The target is an ArsR-family DNA-binding transcriptional regulator from Eubacteriales.

Target sequence: MNTKQLARIHKALSNENRLEIFLSILEYEQKDFEATPDCIMQKIRRNLCIGAPTVSHHLKELSDAGLISTAKDGKYLVATVNKDIIKDLSNEFNFSGMNQ

Starting minibinder sequence: GRAERIMERLVSEGPSMDKDDAIDALLELAEAMYEEAPEVDEEAVREAIKSFVRNYEGSAQEVIESLEGDIPWQMEPYQKPLRLIIEMLKEAAQ

Predicted complex (target, then binder):
Amino acid sequence: MNTKQLARIHKALSNENRLEIFLSILEYEQKDFEATPDCIMQKIRRNLCIGAPTVSHHLKELSDAGLISTAKDGKYLVATVNKDIIKDLSNEFNFSGMNQ
Amino acid sequence: GRAERIMERLVSEGPSMDKDDAIDALLELAEAMYEEAPEVDEEAVREAIKSFVRNYEGSAQEVIESLEGDIPWQMEPYQKPLRLIIEMLKEAAQ
């Protein structure tokens, strides 16, 4: 991962609401469950008190940065985290490489 | 209502908004225009957007381009009010 890509990712995550949306999507995937659009939307609305158009905008920003992928499932937009990007980020800030 | 409060915020706080704040406020306005129709006065919205663009210290063109990119991502009910807001932004930026 080069500095330009890394800067683009960090800019995408610098907005607090957008970061919380990203972490919410990641949380559902880590629990190895079938996250439905309604479940993700309910959590986001409960925690952030933001409207549906604003959520959609932040999903677009996360997708443009390569952090998530989206697909339509009927009338719902399904979002999943791009795990390759997360792995690359983890390697860039790997604390085990900072050991003794 | 909510639309009126967002319009007041755009006019009073617009000069100090960053791009994310401006986009969020305009998207909230699109939602409120849909939810509160027909009580939302379209000419009042146009005047608030004109005032916002006049005093906005960021790039109105960047805001417009971001909102245009949002259209395919929006649920159908919100697309029409968002397109109207984009047209008003373009009119004001000319």

Every structure and binding outcome here is a computed prediction rather than a measurement.

## Variant 1: M7L

Does M7L make the binder less effective at binding the target?

Prediction: No, it is about equally effective. Position 7 lies in the binder's first helix, where neither methionine nor leucine makes lasting contact with the target. Exchanging these hydrophobic residues seems to leave the interface alone, and the starting design remains the parent sequence, the one on which the next substitution is made.

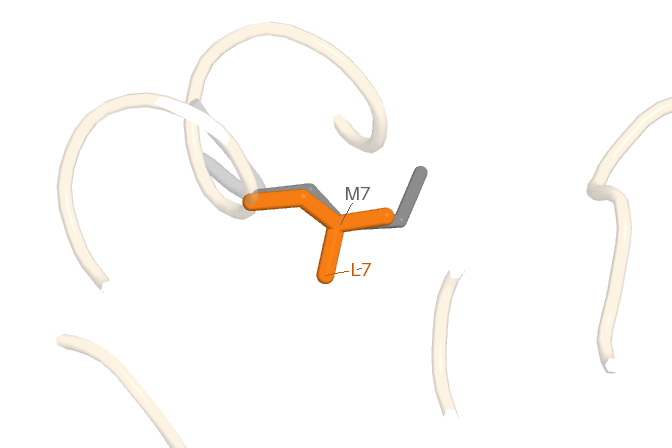
M7L has its old side chain in gray and its new one in orange, with no target residue (blue in close-ups) near enough to draw. Throughout, dashed lines are the polar contacts of just the one model drawn; only those that persist from model to model count as bonds in the text.

## Variant 2: L27A

Does L27A make the binder bind the target better?

Prediction: No, it is expected to bind far worse. Leu27, in binder helix 2, rests against target Pro53 and His57, whereas alanine reaches only Pro53. Binder Asp20 and Asp24 pick up contacts elsewhere, but these apparently cannot replace leucine's nonpolar bulk against the histidine. Leu27 stays.

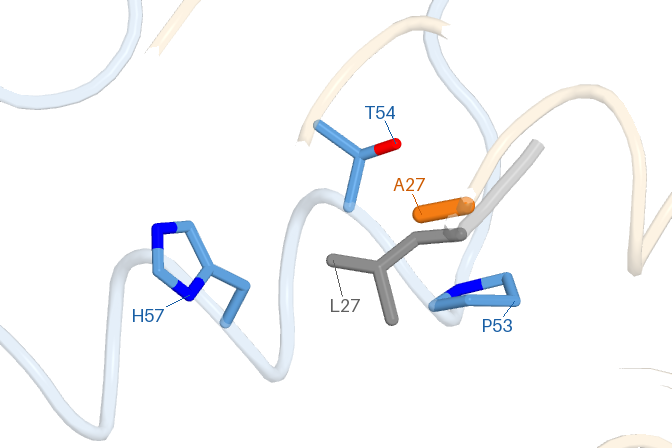
L27A is shown with target Pro53, Thr54 and His57.

## Variant 3: Q74R

How does the Q74R variant bind compared with the parent sequence?

Prediction: Its modelled binding is much weaker. From a binder loop, Gln74 lies against target Pro53 and hydrogen-bonds to its backbone. With arginine, the binder cannot be placed reliably, so there are no new contacts to compare. A longer, charged side chain may be a poor substitute for the neutral amide, and Gln74 is retained.

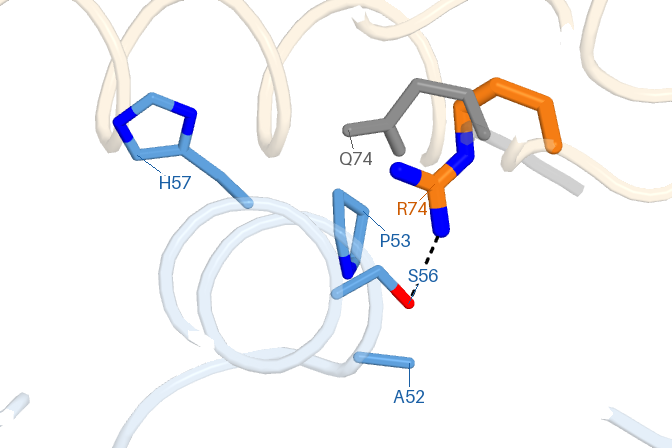
Q74R is shown with target Ala52, Pro53, Ser56 and His57.

## Variant 4: D20E

True or false: would the D20E variant outperform the parent sequence?

Prediction: False, the two would roughly tie. Asp20, in binder helix 2, forms a salt bridge with target Arg18 and a hydrogen bond with target Asn15. Glutamate keeps the salt bridge and drops the hydrogen bond, suggesting that the charge pairing matters more than the exact length. The parent sequence keeps Asp20.

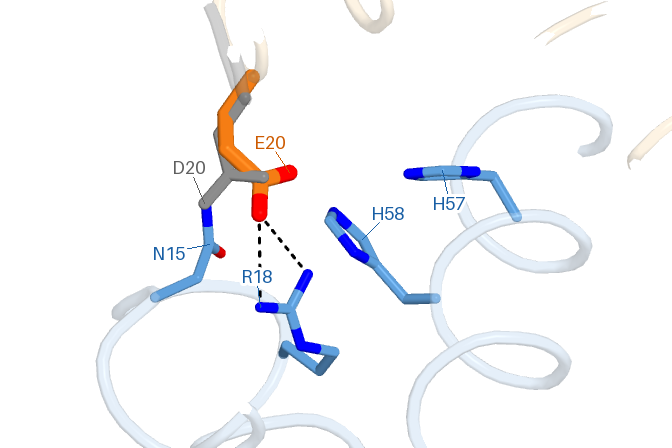
D20E appears beside target Asn15, Arg18, His57 and His58.

## Variant 5: D24E

Does the D24E variant bind less well than the parent sequence?

Prediction: No, it is predicted to bind better. Asp24, in binder helix 2, only grazes the target. Glutamate hydrogen-bonds to target Asn17 and His58 and settles against Thr54 and His58, while binder Asp20 gains contact with target Asn15. The extra methylene group probably brings the carboxylate within reach of this polar patch. D24E joins the parent sequence.

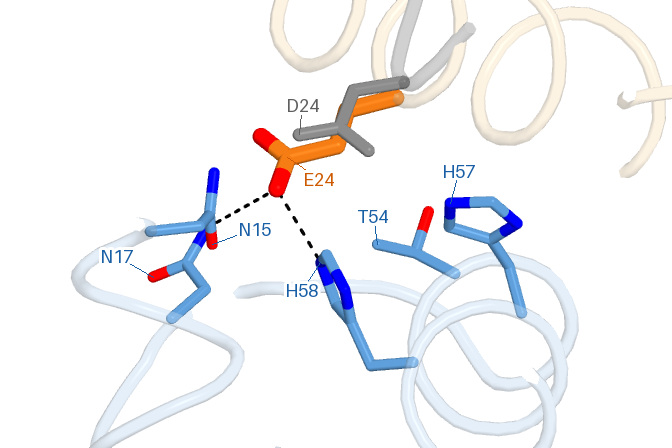
D24E is shown among target Asn15, Asn17, Thr54, His57 and His58.

## Variant 6: D70M

Does D70M render the binder less effective?

Prediction: Yes, much less effective in the model. Asp70, in binder helix 4, touches target His57 and hydrogen-bonds to it. Methionine spreads across target Ser56, His57 and Lys60 but gives up that bond.

Other contacts shift as well. Binder Asp20 gains a hydrogen bond to target His57, and binder Trp73 a backbone hydrogen bond with target Ser56. Meanwhile, binder Glu24 loses its bond to target Asn17, and Trp73 leaves target Ser63. Broader nonpolar contact seems a poor trade for a short polar side chain here, so Asp70 stays.

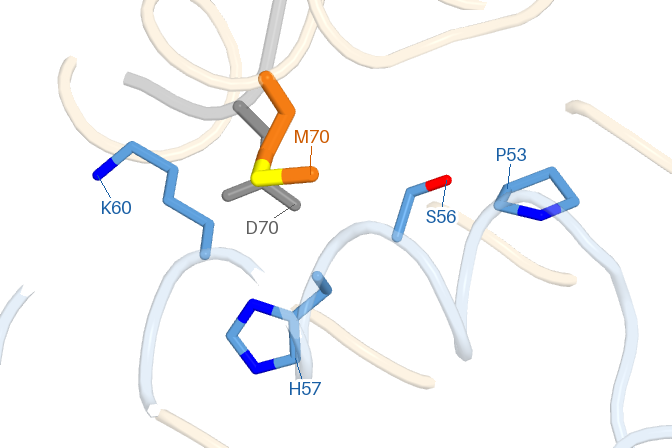
D70M appears with target Pro53, Ser56, His57 and Lys60.

## Variant 7: D70E

Does D70E improve binding to the target?

Prediction: No, computed binding falls sharply. Glutamate preserves aspartate's contact and hydrogen bond with target His57, but its longer reach puts a negative charge near target Glu61. Binder Asp20 also stops resting on target Asn15, and binder Glu24 loses its bond to target Asn17. Charge repulsion and a disturbed fit along helix 2 are plausible causes. The substitution is dropped.

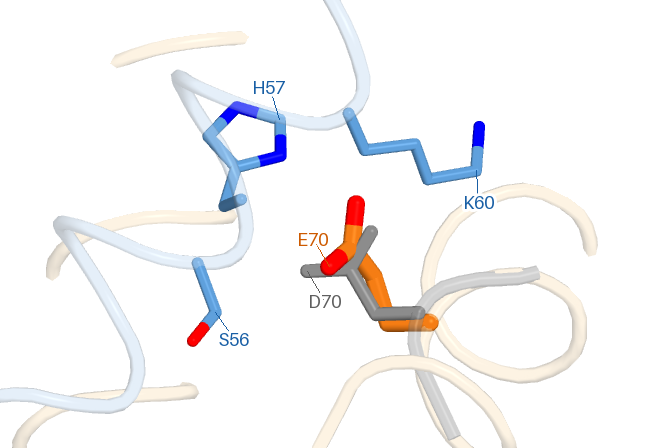
D70E is shown with target Ser56, His57 and Lys60.

## Variant 8: E31K

How does binding of the E31K variant compare with that of the parent sequence?

Prediction: It is expected to bind about as well. Glu31, in binder helix 2, lies against target Gly51 and Pro53, and lysine does the same. Since reversing the charge makes little difference, the contact probably depends on the hydrocarbon stretch that these side chains share. Glu31 is kept.

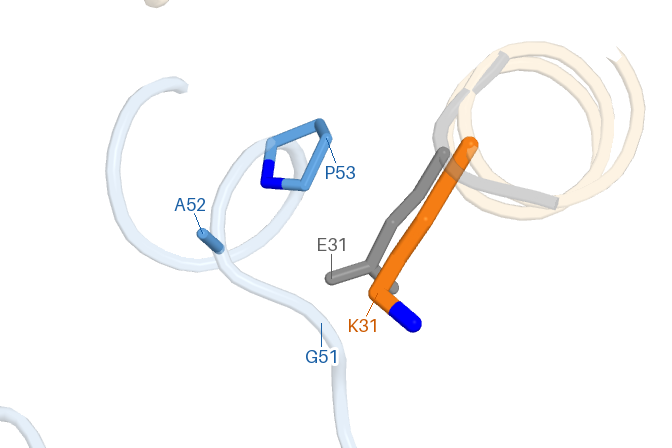
E31K appears beside target Gly51, Ala52 and Pro53.

## Variant 9: E31M

True or false: would the E31M variant beat the parent sequence at binding?

Prediction: False, their modelled binding is about level. Methionine covers target Gly51 and Pro53 just as glutamate does. Negative, positive and neutral residues all serve at binder position 31, and each is long and flexible. The parent sequence is unchanged.

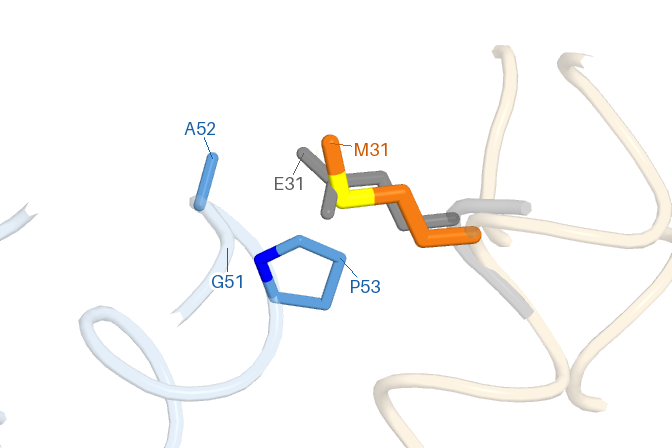
E31M is shown with target Gly51, Ala52 and Pro53.

## Variant 10: E24M

Does the E24M variant bind the target less well than the parent sequence?

Prediction: Yes, it is predicted to bind less well. Methionine still touches target His58, but lacks glutamate's hydrogen bonds to Asn17 and His58 and its contact with Thr54. Nearby, binder Glu28 loses its hydrogen bonds to the target, and binder Asp20 no longer rests on target Asn15. A new backbone hydrogen bond between binder Trp73 and target Ser56 does not appear to compensate. Position 24 seems to need a polar tip as well as length, and Glu24 stays.

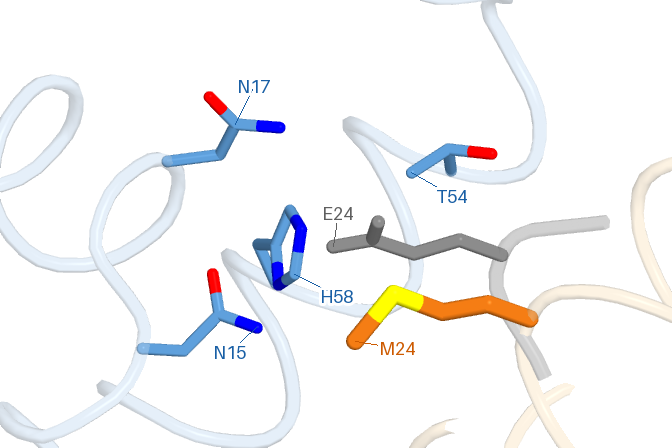
E24M appears among target Asn15, Asn17, Thr54 and His58.

## Variant 11: E28Y

Does E28Y leave the binder less effective at binding?

Prediction: Yes, it is computed to be less effective. Glu28, in binder helix 2, hydrogen-bonds to target Thr54 and the backbone of Gly51. Tyrosine merely brushes target Ile50, Gly51 and Thr54, probably because its rigid ring cannot put a polar group where the carboxylate sat. Binder Asp70 gains a salt bridge with target Lys60, but the variant is set aside.

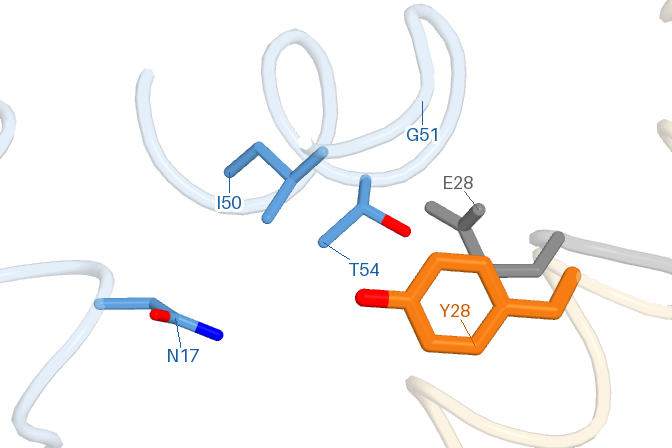
E28Y is shown with target Asn17, Ile50, Gly51 and Thr54.

## Variant 12: D70T

Does D70T help the binder hold the target better?

Prediction: Yes, predicted binding goes up. Like aspartate, threonine sits against target His57 and hydrogen-bonds to it. The only new feature puts binder Lys19 near the similarly charged target Lys11, so the contacts do not explain the gain. One possibility is that a short, neutral side chain keeps the bond without bringing negative charge toward target Glu61. That would also fit the results for methionine and glutamate. The parent sequence becomes D24E+D70T.

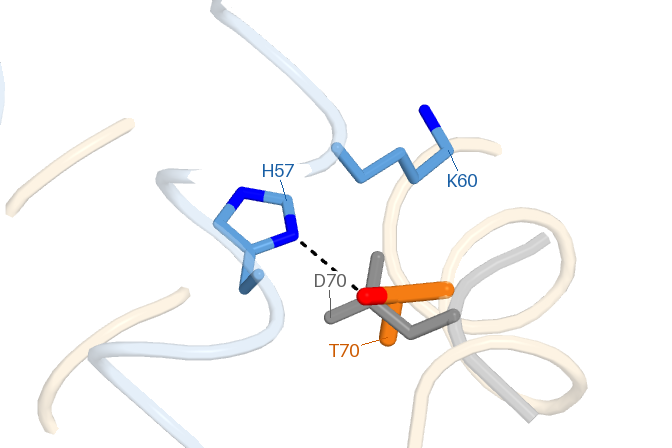
D70T appears beside target His57 and Lys60.

## Variant 13: E24D

How does the E24D variant bind relative to the parent sequence?

Prediction: It binds more weakly in the model. Binder Glu24 now hydrogen-bonds to target Asn15, Asn17 and His58. Returning to aspartate keeps the His58 bond and the Thr54 contact but loses the asparagines. Although binder Glu31 gains a salt bridge with target Arg45 and contact with Gly51, reach at position 24 seems to count for more. Glu24 is retained.

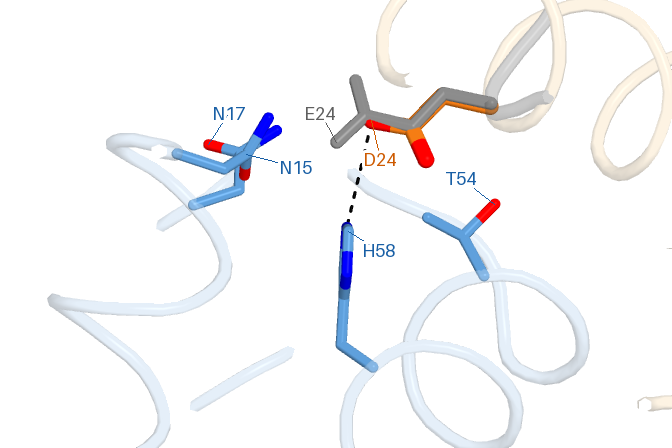
E24D is shown among target Asn15, Asn17, Thr54 and His58.

## Variant 14: L27F

True or false: would the L27F variant outperform the parent sequence?

Prediction: False, it is expected to underperform by a wide margin. Phenylalanine keeps leucine's contacts with target Pro53 and His57 and adds Thr54, while binder Glu31 gains contact with target Gly51. These changes alone do not account for the drop. The aromatic ring may be too bulky or too flat for a space that leucine fits, and Leu27 stays.

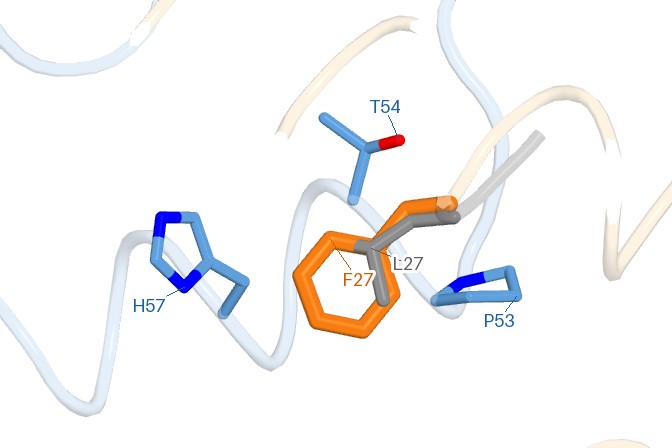
L27F appears with target Pro53, Thr54 and His57.

## Variant 15: E28L

Does the E28L variant bind less well than the parent sequence?

Prediction: Yes, its computed binding is weaker. Leucine only skims target Gly51 and Thr54, to which binder Glu28 forms hydrogen bonds. As with tyrosine, losing those bonds is the likely cost, even though binder Lys19 is no longer close to target Lys11. Glu28 is kept.

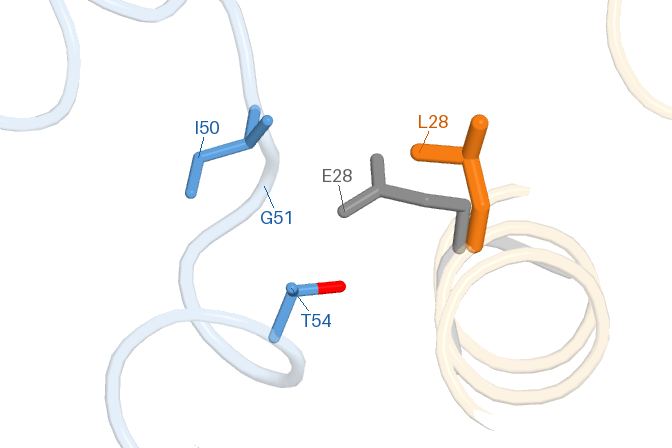
E28L is shown with target Ile50, Gly51 and Thr54.

## Variant 16: L27P

Does L27P make the binder less effective against the target?

Prediction: Yes, it is predicted to be far less effective. Leucine lies against target Pro53 and His57, but with proline no dependable arrangement of the complex emerges. Proline lacks the backbone amide hydrogen that a helix uses for its internal bonding, so it may distort binder helix 2, which carries much of the interface. The parent sequence stands.

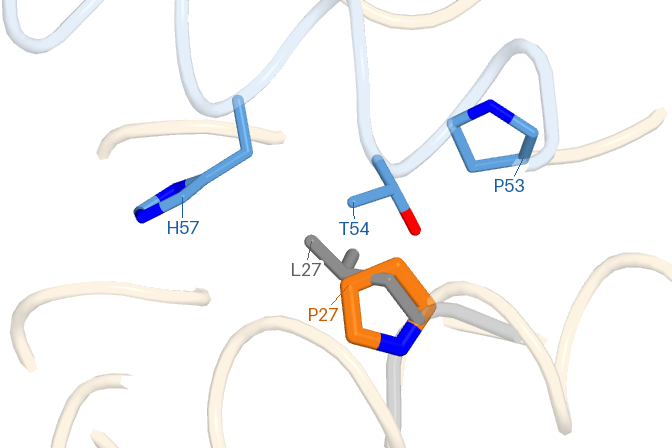
L27P appears beside target Pro53, Thr54 and His57.

## Variant 17: L27E

Does L27E strengthen binding to the target?

Prediction: No, modelled binding gets worse. Glutamate touches target Pro53 and His57 as leucine does, adds Thr54, and hydrogen-bonds to His57. Binder Glu28 and Glu31 gain contacts too, including a salt bridge from Glu31 to target Arg45. However, binder Thr70 loses its own bond to His57. The new carboxylate may compete for that histidine while placing charge in a spot suited to a nonpolar group. Leu27 remains.

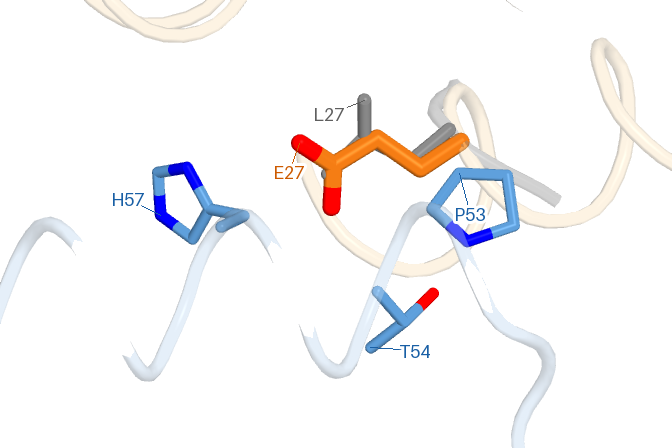
L27E is shown with target Pro53, Thr54 and His57.

## Variant 18: E31V

How does the E31V variant bind compared with the parent sequence?

Prediction: It is expected to bind more weakly. Valine touches target Pro53, as glutamate does in this parent sequence, but binder Leu27 loses contact with Pro53 and binder Glu24 loses its bond to target Asn15. Unlike glutamate, lysine and methionine, valine is short and branches next to the backbone, which may change how helix 2 sits. Glu31 stays.

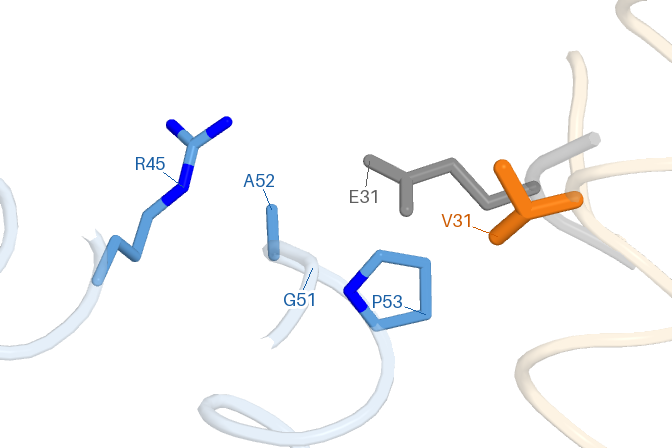
E31V appears with target Arg45, Gly51, Ala52 and Pro53.

## Variant 19: E24P

Does the E24P variant bind the target less well than the parent sequence?

Prediction: Yes, less well according to the model. Proline makes only glancing contact with target Thr54 and has none of glutamate's hydrogen bonds to Asn15, Asn17 and His58. The salt bridge from binder Asp20 to target Arg18 also disappears. The missing carboxylate is a likely cause, perhaps along with strain in the helix. Glu24 is retained.

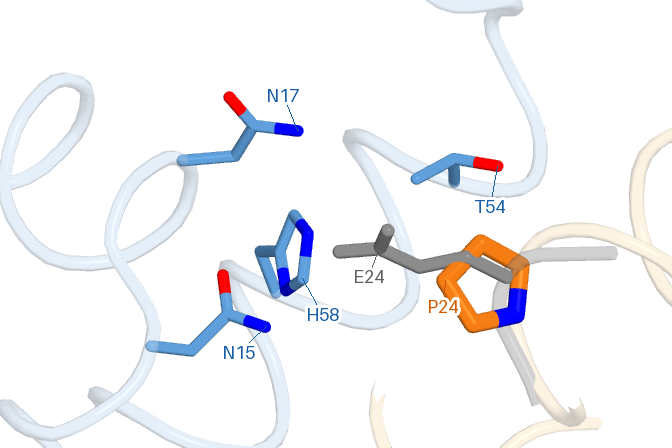
E24P is shown among target Asn15, Asn17, Thr54 and His58.

## What this target wants from a binder

The best design is D24E+D70T, which is predicted to bind far better than the starting design and has a confidently modelled interface.

Final sequence: GRAERIMERLVSEGPSMDKDDAIEALLELAEAMYEEAPEVDEEAVREAIKSFVRNYEGSAQEVIESLEGTIPWQMEPYQKPLRLIIEMLKEAAQ

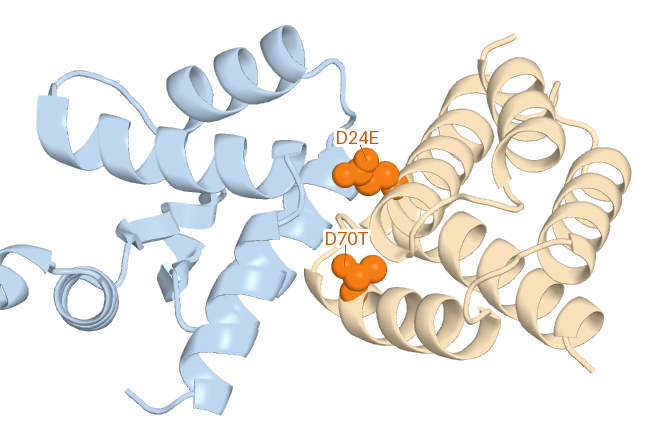
The final complex has the target in pale blue and the binder in pale orange, with the D24E+D70T side chains as orange spheres.

The predictions favor a close fit around target Pro53 and His57. Binder Leu27 spans the pair, with Ile23 against His57 and Glu31, Gln74 and Tyr78 against Pro53. Position 27 appears to need a medium-sized aliphatic side chain, since smaller, aromatic, charged and helix-breaking replacements all fare worse. Position 74 favors glutamine over arginine, and position 70 does best with short, neutral threonine hydrogen-bonding to His57. Binder Trp73 covers the target's Leu59, Lys60, Ser63 and Thr70, though its importance, like that of Ile23 and Tyr78, is untested by substitution.

Around that center, the predictions favor acidic side chains along binder helix 2. Either aspartate or glutamate at position 20 pairs with target Arg18. Position 24 benefits from glutamate's reach to target Asn15, Asn17 and His58, and position 28 from glutamate's hydrogen bonds to target Thr54 and the Gly51 backbone. Position 31 accepts long, flexible side chains regardless of charge.

On the binder, the predictions argue against proline at positions 24 and 27, hydrophobic replacements for Glu24 or Glu28, valine at 31, and long side chains at 70, whether nonpolar or acidic. They favor side chains whose length, shape and polarity match the target surface, even over ones that touch more of it.